# Side-chain replacements in a nanobody against a YdhG-like protein

The target was a YdhG-like domain-containing protein, and the sequence used may represent a single domain of it.

Target sequence: MVRSSAEDVDGYLAEVPEDRREALTRLRRLCRAELTGFEEVMAYGMPAYERNGTAEIAFASQRQCISFYLMRSDVREAFEERLAEQDMGKGCLRFRKPERVDFDLVRDLLKATAAAPGTIC

Starting nanobody (VHH): ELQLVESGGGLVQAGGSLTVSCAASGDDFIFAIMGWSRQAPGKERELVAEIDLEGDTKYADTVKGRFTISRDNAKNTLYLQMNSLKPEDTAMYYCAAALLSDLRGNYHWGQGTQVTVSG

This is the structural model for those sequences.
Amino acid sequence: MVRSSAEDVDGYLAEVPEDRREALTRLRRLCRAELTGFEEVMAYGMPAYERNGTAEIAFASQRQCISFYLMRSDVREAFEERLAEQDMGKGCLRFRKPERVDFDLVRDLLKATAAAPGTIC
Amino acid sequence: ELQLVESGGGLVQAGGSLTVSCAASGDDFIFAIMGWSRQAPGKERELVAEIDLEGDTKYADTVKGRFTISRDNAKNTLYLQMNSLKPEDTAMYYCAAALLSDLRGNYHWGQGTQVTVSG
Repeated sequence: MVRSSAEDVDGYLAEVPEDRREALTRLRRLCRAELTGFEEVMAYGMPAYERNGTAEIAFASQRQCISFYLMRSDVREAFEERLAEQDMGKGCLRFRKPERVDFDLVRDLLKATAAAPGTIC
Repeated sequence: ELQLVESGGGLVQAGGSLTVSCAASGDDFIFAIMGWSRQAPGKERELVAEIDLEGDTKYADTVKGRFTISRDNAKNTLYLQMNSLKPEDTAMYYCAAALLSDLRGNYHWGQGTQVTVSG
């Protein structure tokens, strides 16, 4: 069950559509900068960030959008007001246009995720 | 914990159609890559179809064009619509899930639902 066959995130970013590559590269940089103590892996065809065998963050280029998966339910609850204005399902922020990625929001979500362990949903 | 229960199996005539369903318990269905596998008597289990978190699908060559996998995240339910059924489609059909959060590679499996195609 794998969408991308890339072995690492460098390979994944080489595969993504050109018009999304800059935004996805910036997402990767934010994840690496903010998620200290996490390991960057490819999981189920997408870049993911894990500690102790549990992925808390992932992102991907999808058919219609860039998706940012936030598996920490406690962080989603803490950011409820800011997330209410976003295209947010139960755990996935969707950015239909790469120029519309809200990097300030993403950075703050990543900081909160890294600050403490919490509830995976 | 994630639990999977299949239903909708039965006896159907060749050329007929059948939908099998898989109900998932738990809040993490939306983070699961879902799939259907099947096992005929005396044969190894084979992947039939899978659907990822975004709804993108893959199919075994033996079912392409005849089977459709879909998911309803609001109802925590996975479906397999099977059309133009053949006797060789006879098998126990199993629902499978791989959680994105669980990197140890553990799959969750249901108990299966029997599909029998006669004629």

The site spanned strands and loops of the target, around the aromatic and nonpolar residues Tyr44, Met46, Tyr69 and Met71. Initially, binder Leu100 in CDR3 lay against this cluster, CDR1 reached target Lys90, Gly91 and Cys121, and CDR2 met target Gln62, Arg63 and Tyr69. Numbering is sequential along each chain and follows no antibody scheme.

All structures and binding effects described here were predicted by computation, not measured. Each design was made from the current lead, meaning the best sequence up to that point.

## Asp102→His

The Asp102→His variant was predicted to be a better binder than the starting nanobody, and it became the current lead. In CDR3, Asp102 had made a backbone hydrogen bond to target Tyr44, whereas histidine only grazed target Gly53 and Thr54. Meanwhile, binder Asp52 and Leu53 gained contact with target Met1. The benefit may have been indirect, since the histidine's own contacts did not explain it.

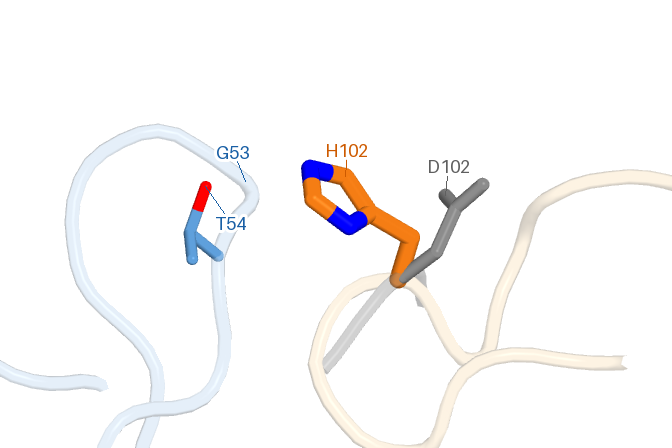
Asp102→His is shown near target Gly53 and Thr54, with the old side chain gray, the new one orange and target residues blue. Throughout, dashed lines are the polar contacts of just the one model drawn; only those that persist from model to model count as bonds in the text.

## Leu53→Gln/Arg104→Leu

Upon Leu53→Gln/Arg104→Leu, the complex was predicted to form far less readily. In the current lead, CDR2 Leu53 rested on target Met1 and Tyr69, and CDR3 Arg104 formed a salt bridge with target Glu50. The variant could not be placed reliably and was dropped. Losing either the nonpolar contact or the charge pair could have been responsible.

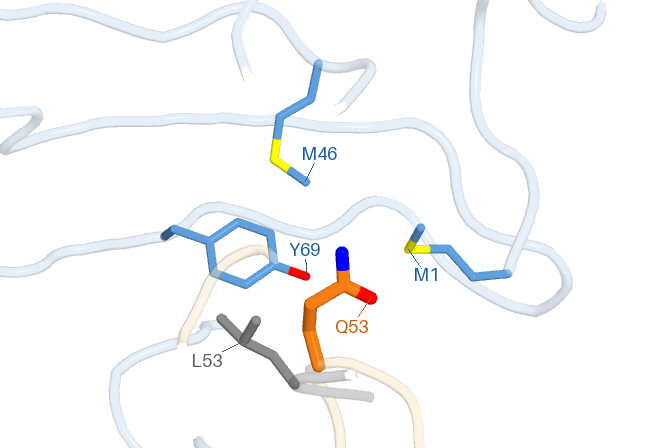
Leu53→Gln is shown with target Met1, Met46 and Tyr69.

## Leu99→Met/His102→Leu

Compared with the current lead, the binder carrying Leu99→Met/His102→Leu showed a large loss of predicted affinity. Both CDR3 residues had made only glancing contact, Leu99 with target Tyr44 and His102 with target Gly53 and Thr54. Such light contacts did not explain the loss, and the discarded variant gave no dependable structure to inspect.

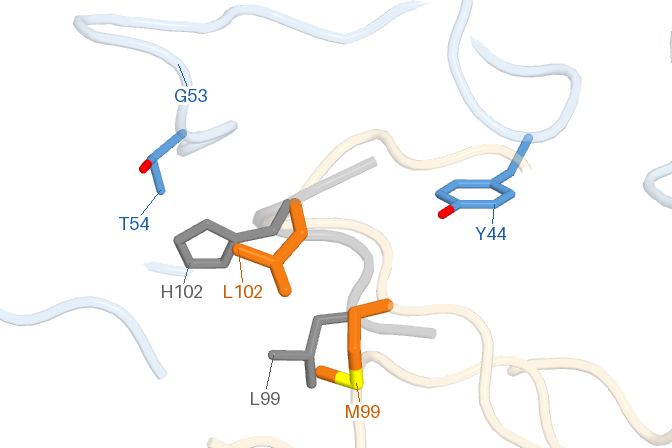
Leu99→Met/His102→Leu is shown with target Tyr44, Gly53 and Thr54.

## Phe31→Leu/Leu103→Thr

When the binder took on Phe31→Leu/Leu103→Thr, its predicted engagement with the target was greatly enhanced, and this design became the current lead. In CDR1, Leu31 kept the phenylalanine's contacts with target Met71, Gly91 and Cys121. In CDR3, Leu103 had touched target Ala43 and Tyr44; threonine retained Ala43 and added a hydrogen bond to target Glu50.

Threonine offers both a methyl and a hydroxyl group, which plausibly suited a nonpolar surface beside a carboxylate. Reduced bulk at position 31 may also have helped, so neither replacement could take sole credit.

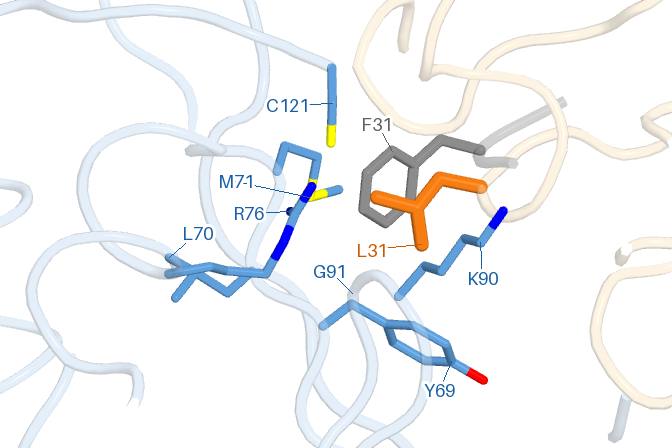
Phe31→Leu is shown among target residues including Met71, Gly91 and Cys121.

## Leu53→Lys/Thr103→Asn

The Leu53→Lys/Thr103→Asn variant was predicted to be a far worse binder than the current lead and was set aside. No trustworthy arrangement of the complex emerged. Lysine brought a charge where binder Leu53 had met target Tyr69, while asparagine may have failed to reproduce threonine's fit against target Ala43 and Glu50.

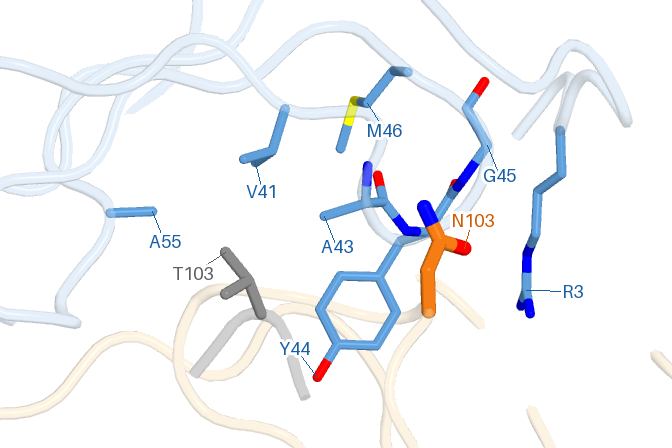
Thr103→Asn is laid onto the earlier design's pose, near target Val41, Ala43 and Tyr44.

## Lys58→Phe/Ser101→Gly

With Lys58→Phe/Ser101→Gly, the complex was expected to form far less readily, so the current lead stood. CDR2 Lys58 had sat near the like charge of target Arg3, and CDR3 Ser101 had shared a backbone hydrogen bond with target Ala55. The variant's placement was uncertain. Any relief of repulsion was perhaps outweighed by glycine's flexibility or phenylalanine's bulk.

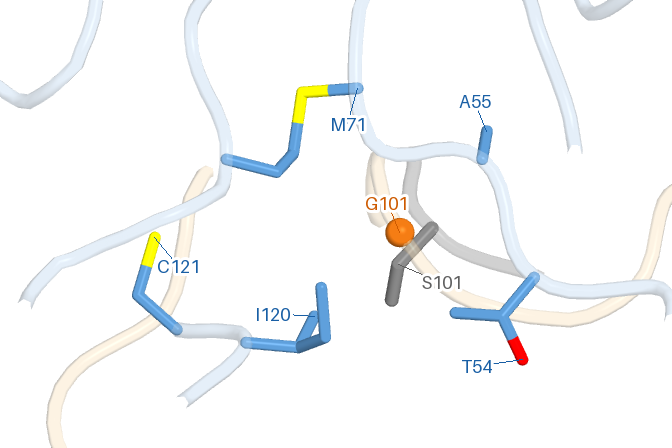
Ser101→Gly is shown with target Thr54, Ala55, Met71, Ile120 and Cys121.

## Leu31→Tyr

Relative to the current lead, Leu31→Tyr brought a large loss of computed affinity and was not kept. Tyrosine preserved the contacts with target Met71, Gly91 and Cys121 and even hydrogen-bonded to target Arg76, although binder Glu54 lost touch with target Met1. These contacts hardly explained so large a loss. A bulky ring may have fitted poorly here, whatever bond it added.

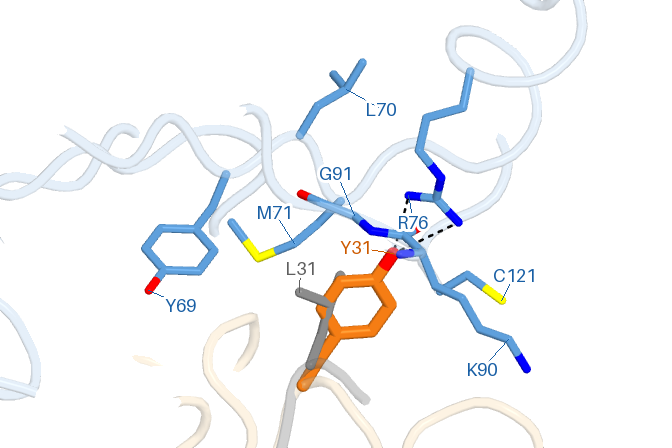
Leu31→Tyr is shown near target Met71, Arg76, Gly91 and Cys121.

## Leu31→Pro/Leu99→Pro

Once the binder carried Leu31→Pro/Leu99→Pro, its modelled engagement was roughly preserved, and the current lead stayed. Pro31 made no stable target contact, and Pro99 merely brushed target Tyr44, where leucine had made a backbone hydrogen bond. Binder Ile33 and Asp52 also left target Met1. In possible compensation, binder Asp28 gained salt bridges with target Arg76 and Lys90, and binder Ile30 reached target Tyr69.

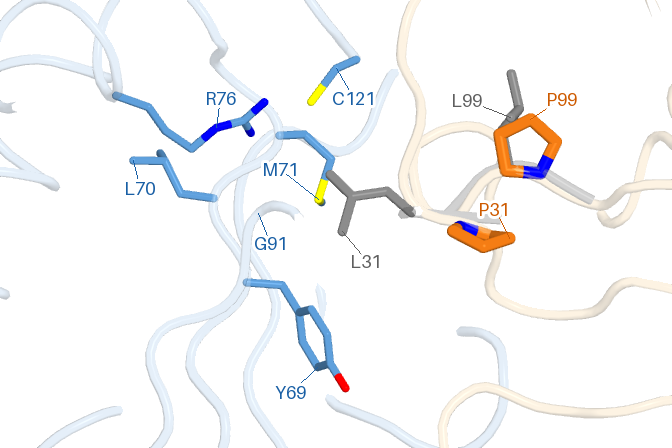
Leu31→Pro/Leu99→Pro is shown near target Tyr69, Met71, Arg76 and Cys121.

## His102→Leu

The His102→Leu variant was predicted to bind about as well as the current lead and was not adopted. Both residues hydrogen-bonded to target Tyr44 through the backbone, which needs no particular side chain. The binder shifted, with Phe29 and Ile30 taking over Leu31's contacts with target Met71, Gly91 and Cys121. This tolerance suggested that the earlier Leu99→Met/His102→Leu loss arose from methionine or the combination, though the background sequence differed.

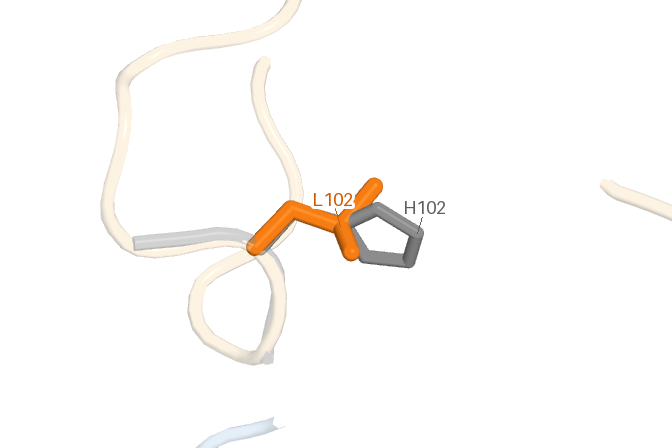
His102→Leu is shown with no target residue close enough to draw.

## Ile33→Met/Ser101→Val

Upon Ile33→Met/Ser101→Val, the complex was predicted to form less readily, and the pair was dropped. CDR1 residue 33 kept target Tyr44 but exchanged target Met1 for Arg3. Binder Val101 retained the backbone bond to target Ala55 and added contact with target Met71 and Ile120. Binder Phe29 and Ile30 again gained contacts as Leu31 withdrew. These changes did not reveal which replacement was costly.

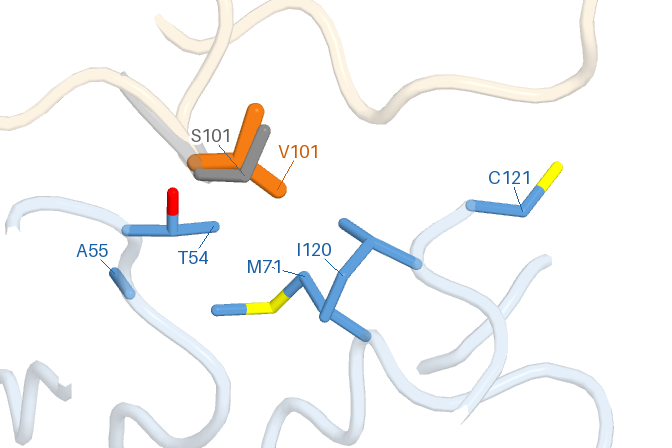
Ser101→Val is shown near target Ala55, Met71 and Ile120.

## Leu100→Phe

Against the current lead, the binder carrying Leu100→Phe showed a steep fall in predicted affinity and was discarded. Phenylalanine touched target Tyr44, Met46, Tyr69 and Met71, as leucine had, and also reached target Ala58. Binder Leu31 lost its contacts while Asp28 and Ile30 gained others. The cluster probably accommodated a branched aliphatic group better than a larger, flat ring.

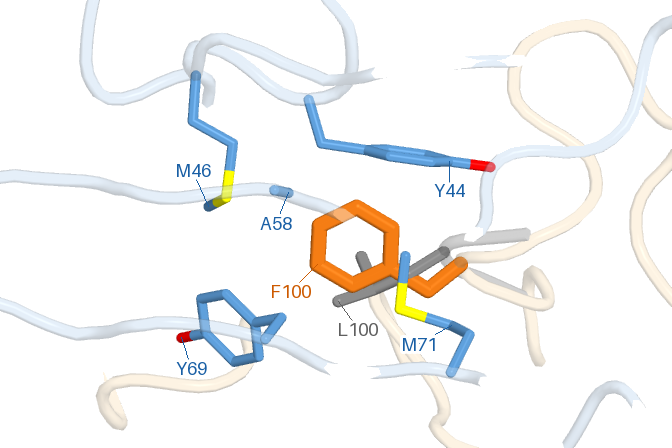
Leu100→Phe is shown with target Tyr44, Met46, Ala58, Tyr69 and Met71.

## Asp28→Tyr

When the binder took on Asp28→Tyr, its predicted engagement was severely impaired, leaving the current lead in place. CDR1 Asp28 had only skimmed target Ile120 and Cys121, and the variant had no reliable binding geometry. Because this aspartate paired with target Arg76 or Lys90 in other designs, its charge may have mattered more than those light contacts implied.

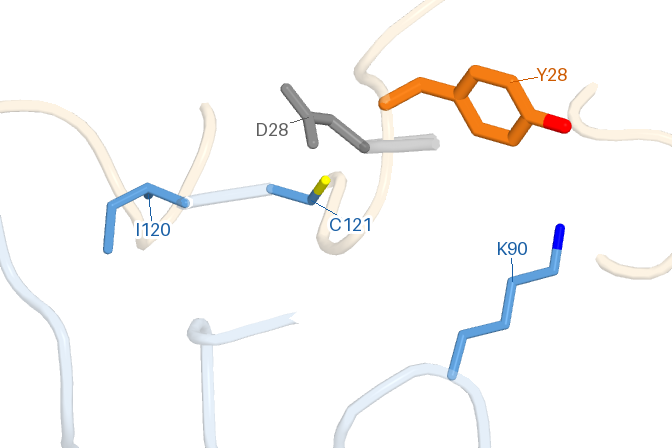
Asp28→Tyr is shown with target Lys90, Ile120 and Cys121.

## Leu53→Ile

The Leu53→Ile variant was computed to be a worse binder than the current lead and was not retained. Isoleucine still lay against target Tyr69, but binder Ile33, Asp52 and Glu54 lost interactions with target Met1. Moving the side-chain branch nearer the backbone may have disturbed CDR2, suggesting that shape mattered alongside hydrophobicity.

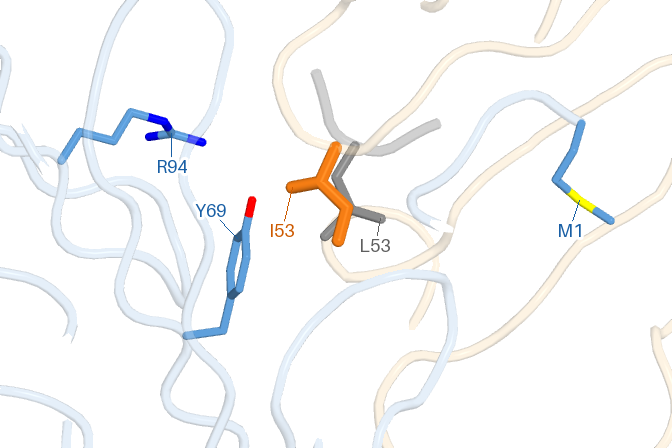
Leu53→Ile is shown with target Met1, Tyr69 and Arg94.

## Leu31→Val/His102→Asp

With Leu31→Val/His102→Asp, the complex was predicted to form more readily, and this design became the current lead. Val31 gave up leucine's steady contacts, while binder Phe29 settled against target Cys121 and binder Ile30 against target Tyr69 and Met71. Binder Ile33 and Asp52 left target Met1, and the restored Asp102 kept the backbone bond to target Tyr44. A smaller residue 31 may have let its neighbours fit better, but neither replacement was tested alone in this background.

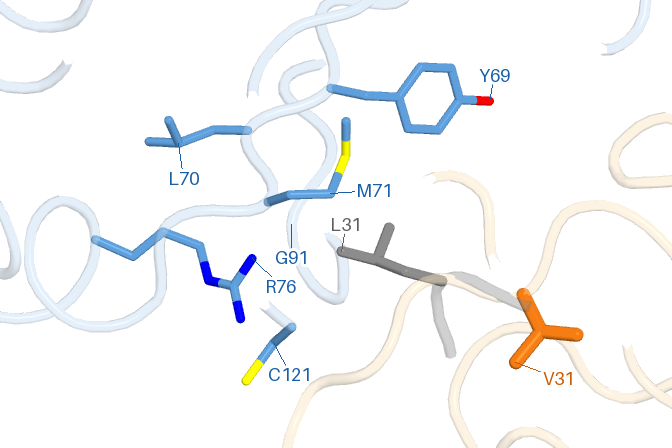
Leu31→Val is shown near target Tyr69, Met71, Gly91 and Cys121.

## Leu100→Pro

Compared with the current lead, Leu100→Pro caused a large loss of predicted affinity and was dropped. No convincing bound arrangement was found. Proline lacks leucine's reach and restricts the backbone, so it probably could not fill the space among target Tyr44, Met46, Tyr69 and Met71.

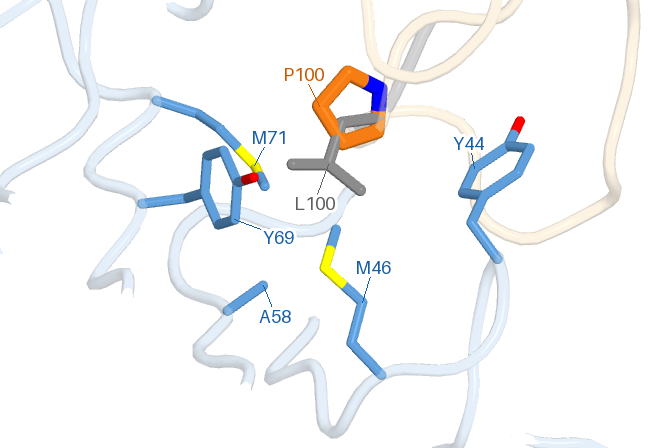
Leu100→Pro is shown with target Tyr44, Met46, Ala58, Tyr69 and Met71.

## Leu53→Asn/Ser101→Pro

After Leu53→Asn/Ser101→Pro, the binder's expected engagement was greatly impaired, and the current lead remained. The variant could not be positioned with confidence. Asparagine put a polar group where leucine had met target Tyr69. Proline, lacking an amide hydrogen, may have disrupted serine's backbone pairing with target Ala55. Either change could have sufficed.

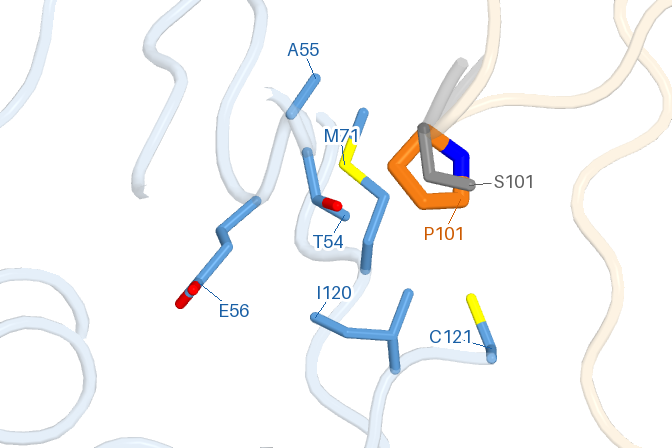
Ser101→Pro is shown near target Thr54, Ala55 and Glu56.

## Ser101→Tyr

The Ser101→Tyr variant was predicted to be about as good a binder as the current lead and was not carried forward. Tyrosine kept the backbone bond to target Ala55 and added contact with target Thr54, Ile120 and Cys121. The extra surface brought no clear benefit, suggesting that this position contributed mainly through its backbone.

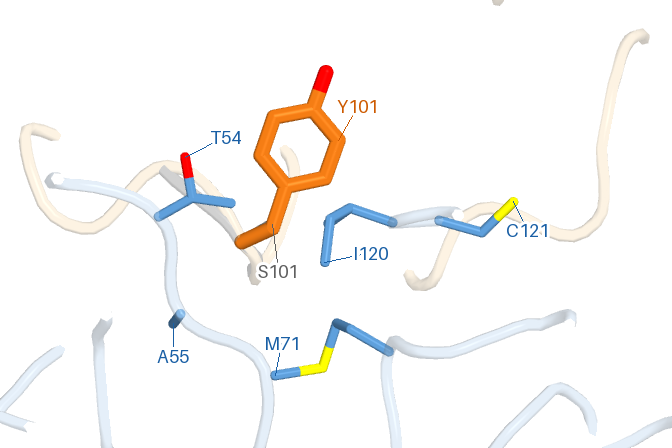
Ser101→Tyr is shown near target Thr54, Ala55, Ile120 and Cys121.

## What the target wants from a binder

The best design overall came from the Leu31→Val/His102→Asp step. It differed from the start only by Phe31→Val/Leu103→Thr, was predicted to bind far better than the start, and had a confidently modelled interface.

Final sequence: ELQLVESGGGLVQAGGSLTVSCAASGDDFIVAIMGWSRQAPGKERELVAEIDLEGDTKYADTVKGRFTISRDNAKNTLYLQMNSLKPEDTAMYYCAAALLSDTRGNYHWGQGTQVTVSG

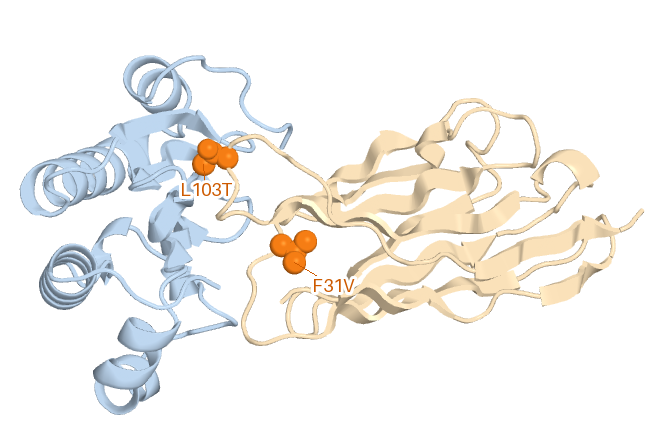
The final complex is shown with the target pale blue, the binder pale orange and side chains differing from the start as orange spheres.

In CDR3, the predictions favored leucine at binder position 100, seated among target Tyr44, Met46, Tyr69 and Met71. Around it, backbone hydrogen bonds joined binder residues 99, 102 and 105 to target Tyr44, and binder residue 101 to target Ala55. Positions 101 and 102 tolerated some side-chain variety. Threonine at 103, though never introduced alone, combined nonpolar contact with a hydrogen bond to target Glu50.

In the other loops, the predictions favored binder Leu53 against target Tyr69, and a compact residue 31 with hydrophobic Phe29 and Ile30 making the nearby contacts. Acidic binder residues complemented the target's arginines: Asp28 paired with target Arg76, binder Glu50 and Asp52 with target Arg3, and binder Asp56 with target Arg63.

The predictions argued against phenylalanine or proline at binder position 100, tyrosine at 28 or 31, and isoleucine at 53. Polar residues at 53, methionine at 99, and glycine, valine or proline at 101 also warranted caution, although each appeared only alongside another replacement.